The starting design was a 72-residue minibinder directed at a RinA family protein from Convivina.

Target sequence: MADKIDKLFKSYYQHEIENKIADRKQDIKNSAKPDENVGGGRLQNVNSNPVENYLIKVERDLMIRHWRRQIKSIREYVATLTKENQEMLVMHYSKPPLKKSWQQISMKMYLDQTTCKKRLAKIKQEYRKSFFCV

Starting binder: NEARIRALRRELPILIANLRRARRELAEVEARGGSPSSEEQIEDYQEFIRFLLFFIRETIREIIRLRREMQQ

Modelled complex:
């Protein structure tokens, strides 16, 4: 349970959530094959725009809506943090070369490692609480 | 506190509806099975379902907590 927020922030800063959205969009695009009109003969076929049908499917997709909500939720929460704490999250959760060790982070922030880790724990705890305030 | 309880009570059916839909879609992916992309989709749905179950439990706990606080 406690590690789910770590996994979420890691996937956010490493852009893995956006990659899942893109992969899912491609899956929806590939499954949008020519219409299977078994009955034939609907006289008002004017709504058979493939681009509109694709966009509607993407907008209504459960997983894409979930991942978009996760990205929005984290982005909005992070925007409320100090610039120093925002930078700490980037250094801790990103991929190399942006990823830094706790020693490097503490040097850059002018804080000891224990204080940096306590700030991260507080940030994660407060983010978890925000799920219940929406 | 009453306004917050009402908001949580409105969210609970939405979470449950999303859970039911996620379970149906997972079952469809499992029925197709047999590819690496299907296995990744299964894992994504399972993770989402775990998040939904967690939020449902926490929403119920928060409603109970708020009601007890109002009675004190």
């Amino acid at each position: 349970m406690a590690d789910k927020i770590d996994k979420l922030f890691k996937s956010y800063y490493q852009h893995e959530i956006e990659n899942k959205i893109a992969d899912r969009k491609q899956d929806i695009k590939n499954s949008a094959k020519p219409d299977e009109n078994v009955g034939g003969g609907r006289l008002q076929n004017v709504n058979s725009n493939p681009v509109e049908n694709y966009l509607i499917k993407v907008e209504r997709d459960l997983m894409i809506r979930h991942w978009r909500r996760q990205i929005k939720s984290i982005r909005e929460y992070v925007a409320t943090l100090t610039k120093e704490n925002q930078e700490m999250l980037v250094m801790h959760y990103s991929k190399p070369p942006l990823k830094k060790s706790w020693q490097q982070i503490s040097m850059k922030m002018y804080l000891d490692q224990t204080t940096c880790k306590k700030r991260l724990a507080k940030i994660k705890q407060e983010y978890r609480k925000s799920f219940f305030c929406v | 506190n009453e306004a917050r309880i009402r908001a949580l009570r409105r969210e609970l059916p939405i979470l449950i509806a999303n859970l039911r839909r996620a379970r149906r879609e997972l079952a469809e992916v499992e029925a197709r099975g047999g590819s690496p992309s299907s296995e990744e989709q299964i894992e994504d749905y399972q993770e989402f379902i775990r998040f939904l179950l967690f939020f449902i439990r926490e929403t119920i706990r928060e409603i109970i907590r708020l009601r007890r606080e109002m009675q004190q």

The binder's second helix supplied most of the interface. Its Phe48 lay against target Leu62, Met63 and His66, while Phe55 and Glu58 reached target Phe131 and Phe132. Binder Glu40 and Asp44 formed salt bridges with target Lys20, and the first helix touched Leu62 through Asn18 and Arg21. All structures and binding effects described here were computed, not measured in a laboratory.

## Mutant 1

R21F/F54W was predicted to impair binding severely. In the first helix, Arg21 had hydrogen-bonded to the backbone of target Arg60, which phenylalanine's side chain cannot do. In the second, Phe54 had only grazed target Arg128. The mutant could not be placed reliably, leaving the cause uncertain.

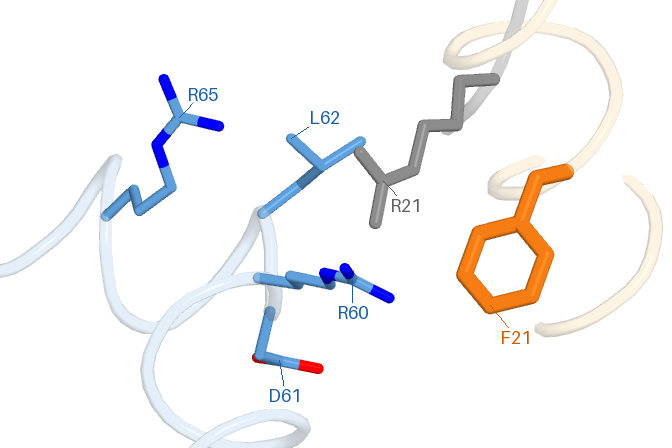
R21F near target Arg60, Leu62 and Arg65, with the old side chain gray, the new one orange and target residues blue. Here and below, any dashes link polar atoms that lie close in one sampled model; only those that persist from model to model count as bonds in the text.

## Mutant 2

N18W/R21Y/R50Y ranked far lower than the start. Trp18 reached target Asp61 as well as Leu62, Tyr21 traded the Arg60 hydrogen bond for one to target Arg24, and Tyr50 found no lasting partner. The binder moved and its Phe55 left target Phe131, suggesting that the new rings did not fit the original arrangement.

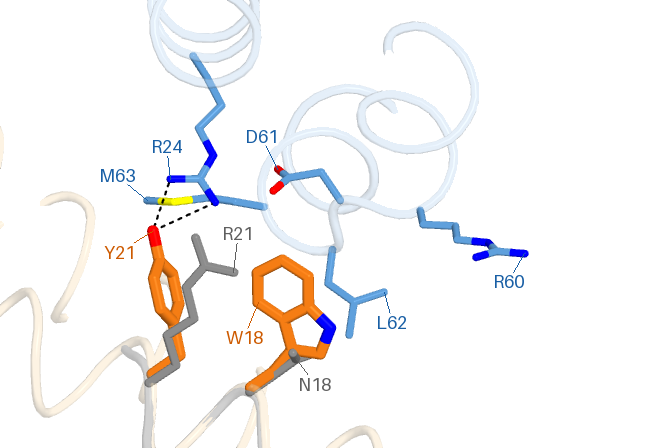
R21Y and N18W near target Arg24, Asp61 and Leu62, with the old binder overlaid on the new pose.

## Mutant 3

The calculation strongly disfavored R4W/A22M/T59W. Binder Arg4 and Ala22 had merely brushed target Cys133 and Leu62, and Thr59 had made no consistent contact. No dependable complex emerged, so the contacts cannot explain the loss.

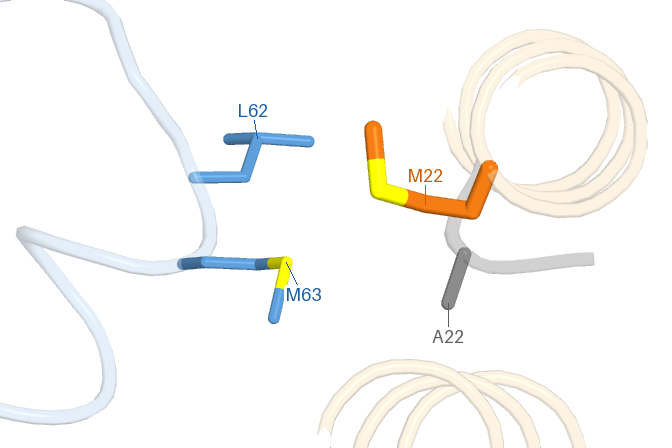
A22M beside target Leu62 and Met63.

## Mutant 4

Q41H/F48I was predicted to destabilize the complex greatly. His41 gave up glutamine's hydrogen bond to target Asp27 and leaned on Met63. Ile48 kept all three of phenylalanine's partners, but the binder shifted and its Tyr45 lost a hydrogen bond to target Arg24. Isoleucine, branched near the backbone, may have fitted less well.

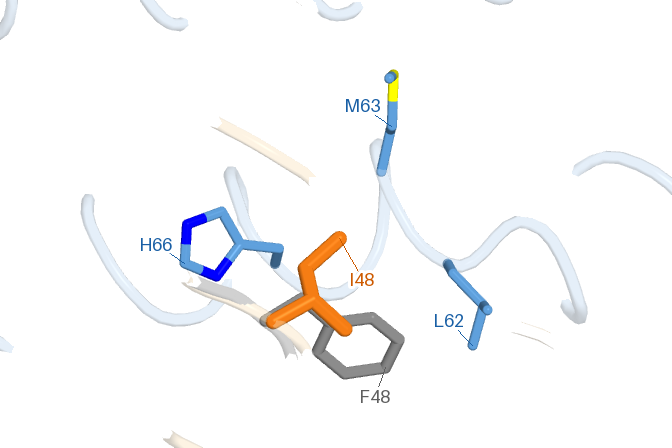
F48I with target Leu62, Met63 and His66, the old binder superimposed on the new pose.

## Mutant 5

D44E/F48M/F51S ranked lower than the start. Glu44 retained the salt bridge to target Lys20 but moved from Trp67 to Met63, while Met48 preserved phenylalanine's contacts. Ser51 removed a ring that had lightly touched target Lys4 and Gln70. Binder Glu40 and Gln41 also lost their polar links, which may have contributed.

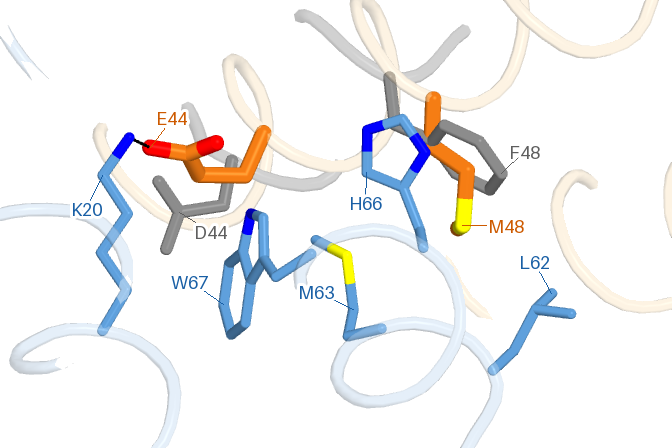
F48M and D44E among target Lys20, Leu62, Met63, His66 and Trp67.

## Mutant 6

F48M/F55I/E58D was predicted to improve binding and became the best design so far. Met48 still covered target Leu62, Met63 and His66, and Ile55 maintained a hydrophobic contact with Phe131. The shorter Asp58 gained a salt bridge to target Arg128 while staying against Phe132. That charge pair plausibly helped, although the substitutions were not tested separately.

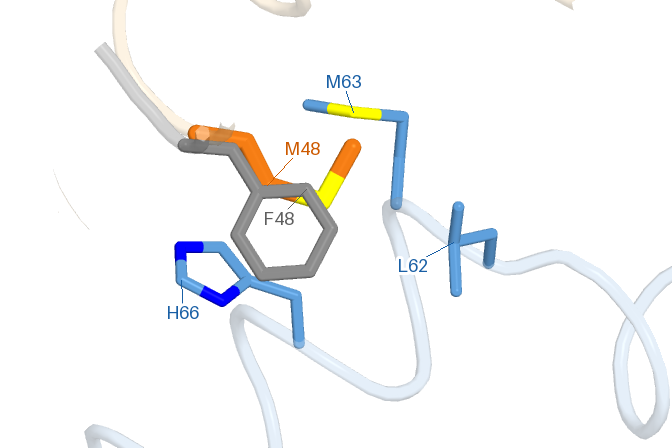
F48M against target Leu62, Met63 and His66.

## Mutant 7

M48V/D58N ranked far below the best design so far. Val48 no longer reached target Leu62, and neutral Asn58 lost both Arg128 and Phe132. The binder settled differently, perhaps because two separate points on its second helix had loosened together.

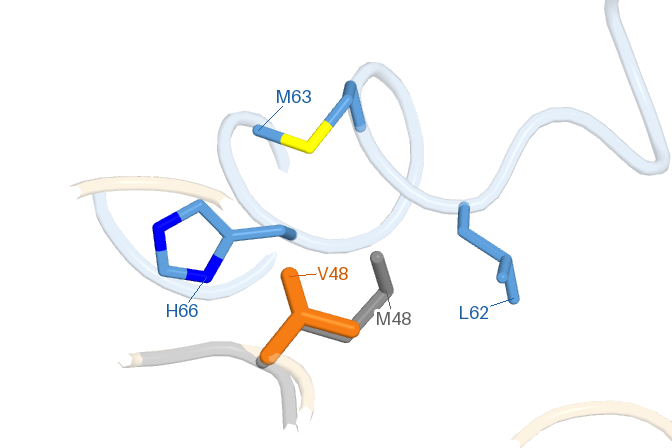
M48V near target Leu62, Met63 and His66, with the old binder overlaid on the new pose.

## Mutant 8

R4E/F51Q was disfavored by the calculation. In the best design so far, binder Arg4 rested on target Phe132, and Phe51 on His66 and Phe131. Glu4 disengaged, Gln51 kept only His66, and the binder shifted. New polar contacts to target Lys7 and Gln70 apparently did not make up for the lost packing.

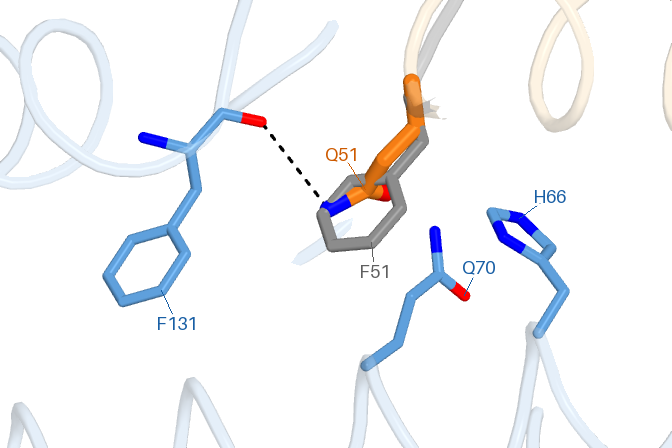
F51Q near target His66, Gln70 and Phe131, the old binder superimposed on the new pose.

## Mutant 9

A22L/F51L/F54H was predicted to impair binding sharply. It enlarged binder Ala22 at the edge of target Leu62 and replaced two rings: Phe51, which met target His66 and Phe131, and Phe54, which met Met1 and Arg128. Reduced hydrophobic coverage is a possible cause, but the model gave no trustworthy placement to confirm it.

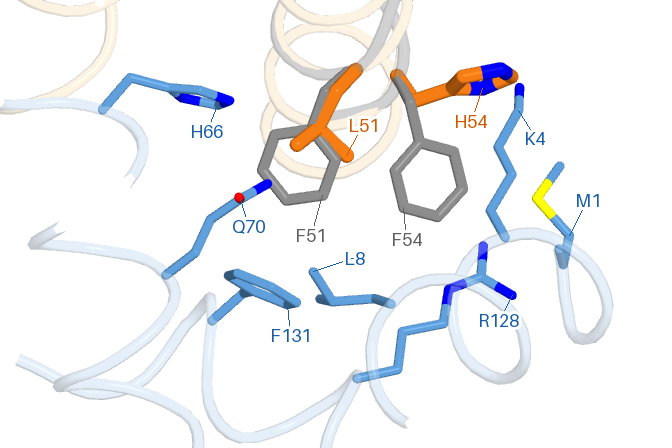
F51L and F54H near target Met1, His66, Arg128 and Phe131, with the mutant overlaid on the earlier pose.

## Mutant 10

S37R/D44N was predicted to stabilize the complex and was carried forward as the best design so far. Ser37 had lacked a steady partner, whereas the long, positive Arg37 formed a salt bridge with target Asp27. Binder Gln41 also regained its hydrogen bond to Asp27. Asn44 surrendered the bridge to target Lys20 but stayed against Met63 and Trp67, so that bridge appeared dispensable here.

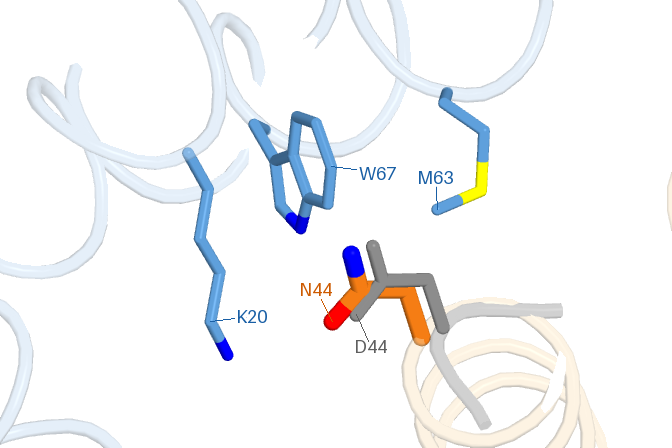
D44N with target Lys20, Met63 and Trp67.

## Mutant 11

M48V/I55R ranked much lower than the new best design. Valine again fell short of target Leu62. Ile55 had nestled against target Phe131 and Phe132, but Arg55 left both and lay near the similarly charged Arg69. The binder moved, probably reflecting lost hydrophobic contact and charge repulsion.

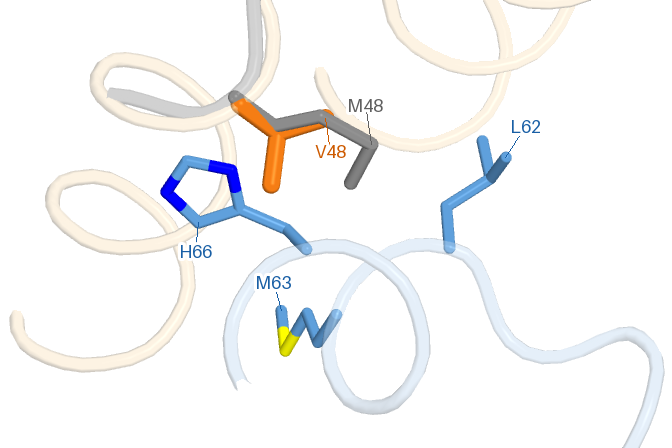
M48V beside target Leu62, Met63 and His66, with the old binder overlaid on the new pose.

## Mutant 12

The calculation disfavored N18D/Y45W/D58N. Asp18 gained a salt bridge to target Arg65, while Trp45 added contact with Leu62 but lost tyrosine's hydrogen bond to Arg24. Asn58 exchanged the Arg128 salt bridge for hydrogen bonds to the backbone of target Arg128 and Phe131. The binder shifted and its Arg21 lost the bond to target Arg60, so the gains seemingly came at a greater cost elsewhere.

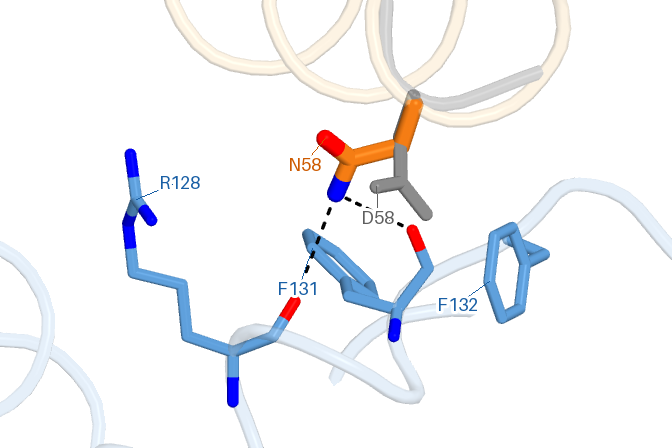
D58N near target Arg128, Phe131 and Phe132, the old binder superimposed on the new pose.

## Mutant 13

N18D/I55R was predicted to destabilize the complex. Asp18 paired with target Arg65 and Arg69, but Arg55 held only Phe131, and in the altered pose binder Leu8 also left target Phe132. Extra salt bridges apparently could not offset the loss of packing around this aromatic residue.

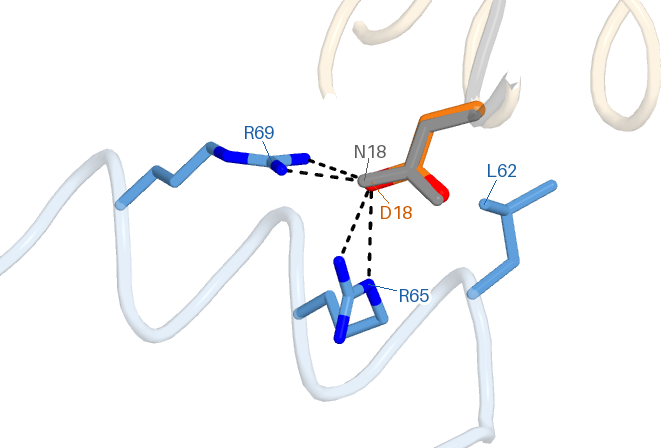
N18D with target Leu62, Arg65 and Arg69, the old binder overlaid on the new pose.

## Mutant 14

M48V/I55R/D58N ranked lower than the best design so far. Val48 missed target Leu62, Arg55 left the two phenylalanines for the vicinity of Arg69, and Asn58 lost Arg128. The drop was smaller than with M48V/I55R alone, a difference the contacts do not readily explain.

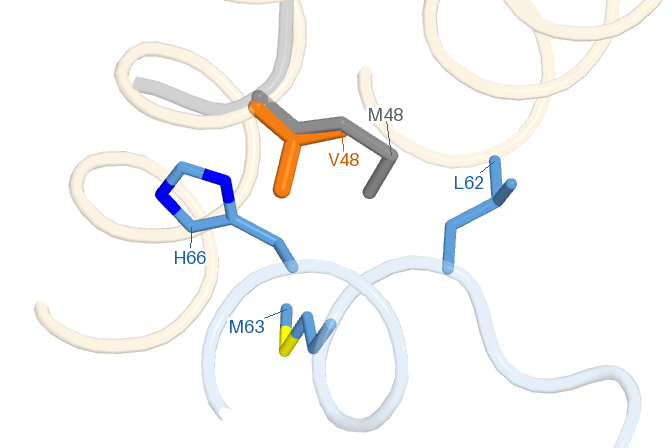
M48V near target Leu62, Met63 and His66, the old binder superimposed on the new pose.

## Mutant 15

Y45A/M48Q/D58M was predicted to impair binding greatly. Ala45 removed the ring that linked target Arg24 and Met63, Gln48 put a polar amide where methionine had met a largely hydrophobic patch, and Met58 lacked the charge for Arg128. None of the three kept a consistent contact, and the binder adopted a different orientation.

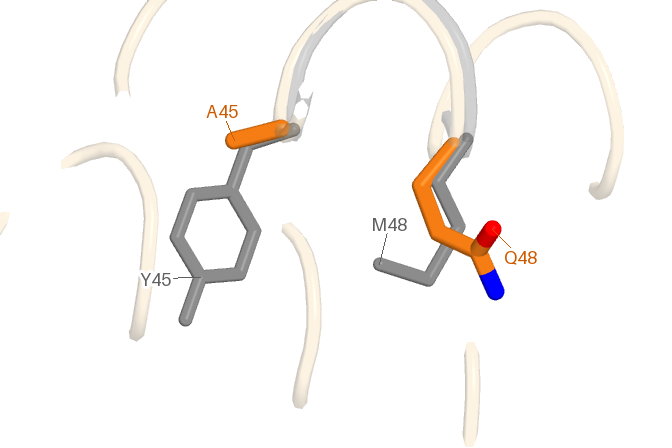
M48Q and Y45A, with the old binder overlaid on the new pose and no target residue near enough to draw.

## Mutant 16

R21Y/F51W/F54V was strongly disfavored. Tyr21 stayed on target Leu62 but lost the Arg60 hydrogen bond. Trp51 added target Ile5 to its partners, whereas Val54 only skimmed Lys4, where phenylalanine had covered Met1, Lys4, Ile5 and Arg128. The losses at binder positions 21 and 54 probably outweighed the extra contact.

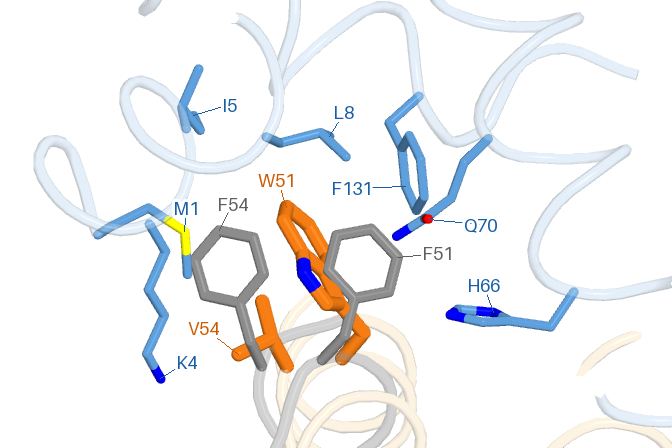
F51W and F54V among target Met1, Lys4, Ile5, Leu8, His66 and Phe131.

## Mutant 17

A7V/Q41R left predicted binding essentially unchanged and was not kept. Binder position 7 remained peripheral, brushing target Phe132 instead of Val134. Arg41 lost the hydrogen bond to target Asp27 and approached the positive Arg24, which parted from binder Tyr45. The contacts do not show why this cost so little.

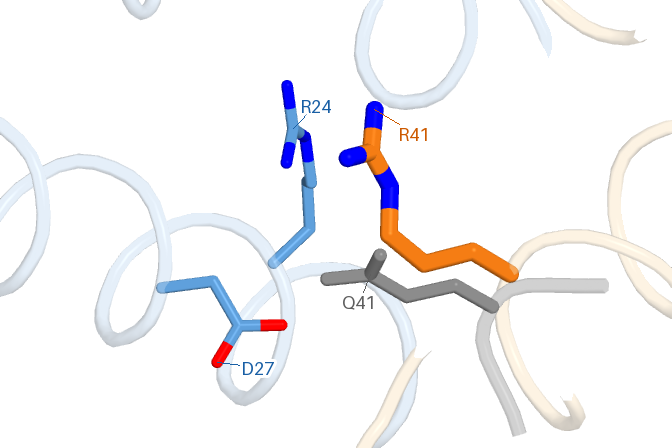
Q41R near target Arg24 and Asp27.

## What the target wants

The best design overall was mutant 10, carrying S37R/D44N/F48M/F55I/E58D. It ranked far higher than the start, with a confidently predicted interface.

Final binder: NEARIRALRRELPILIANLRRARRELAEVEARGGSPRSEEQIENYQEMIRFLLFIIRDTIREIIRLRREMQQ

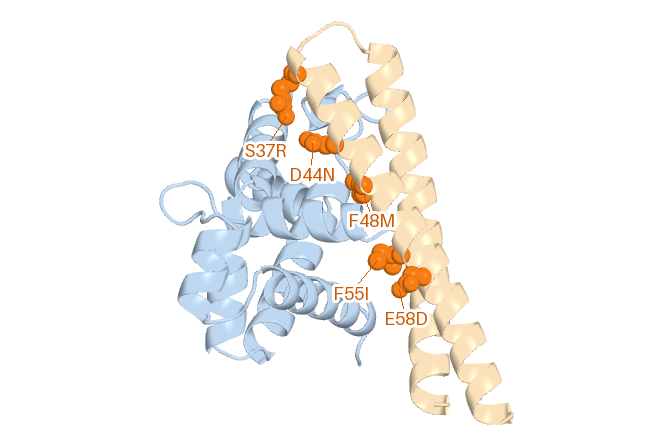
The final complex, with the target pale blue, the binder pale orange and side chains that differ from the start as orange spheres.

Because substitutions always came in groups, preferences at single positions remain inferences. The predictions favor a hydrophobic face along the binder's second helix. This means a long nonpolar side chain such as Met48 across target Leu62, Met63 and His66, the rings of Phe51 and Phe54 against the target's N-terminal residues and Phe131, and nonpolar Ile55 against Phe131 and Phe132.

Around that face, they favor complementary charges, with binder Arg37 opposite target Asp27 and binder Asp58 opposite Arg128. They also favor keeping the hydrogen bonds from binder Arg21 to the Arg60 backbone and from binder Tyr45 to Arg24, though the latter was once lost without penalty. Neutral asparagine was sufficient at binder position 44.

Mutants with branched or polar residues at binder position 48, arginine at 55, an aromatic ring at 21, or replacements for Phe51 or Phe54 all ranked lower. The predictions argue against these choices, and against adding salt bridges at the expense of hydrophobic packing.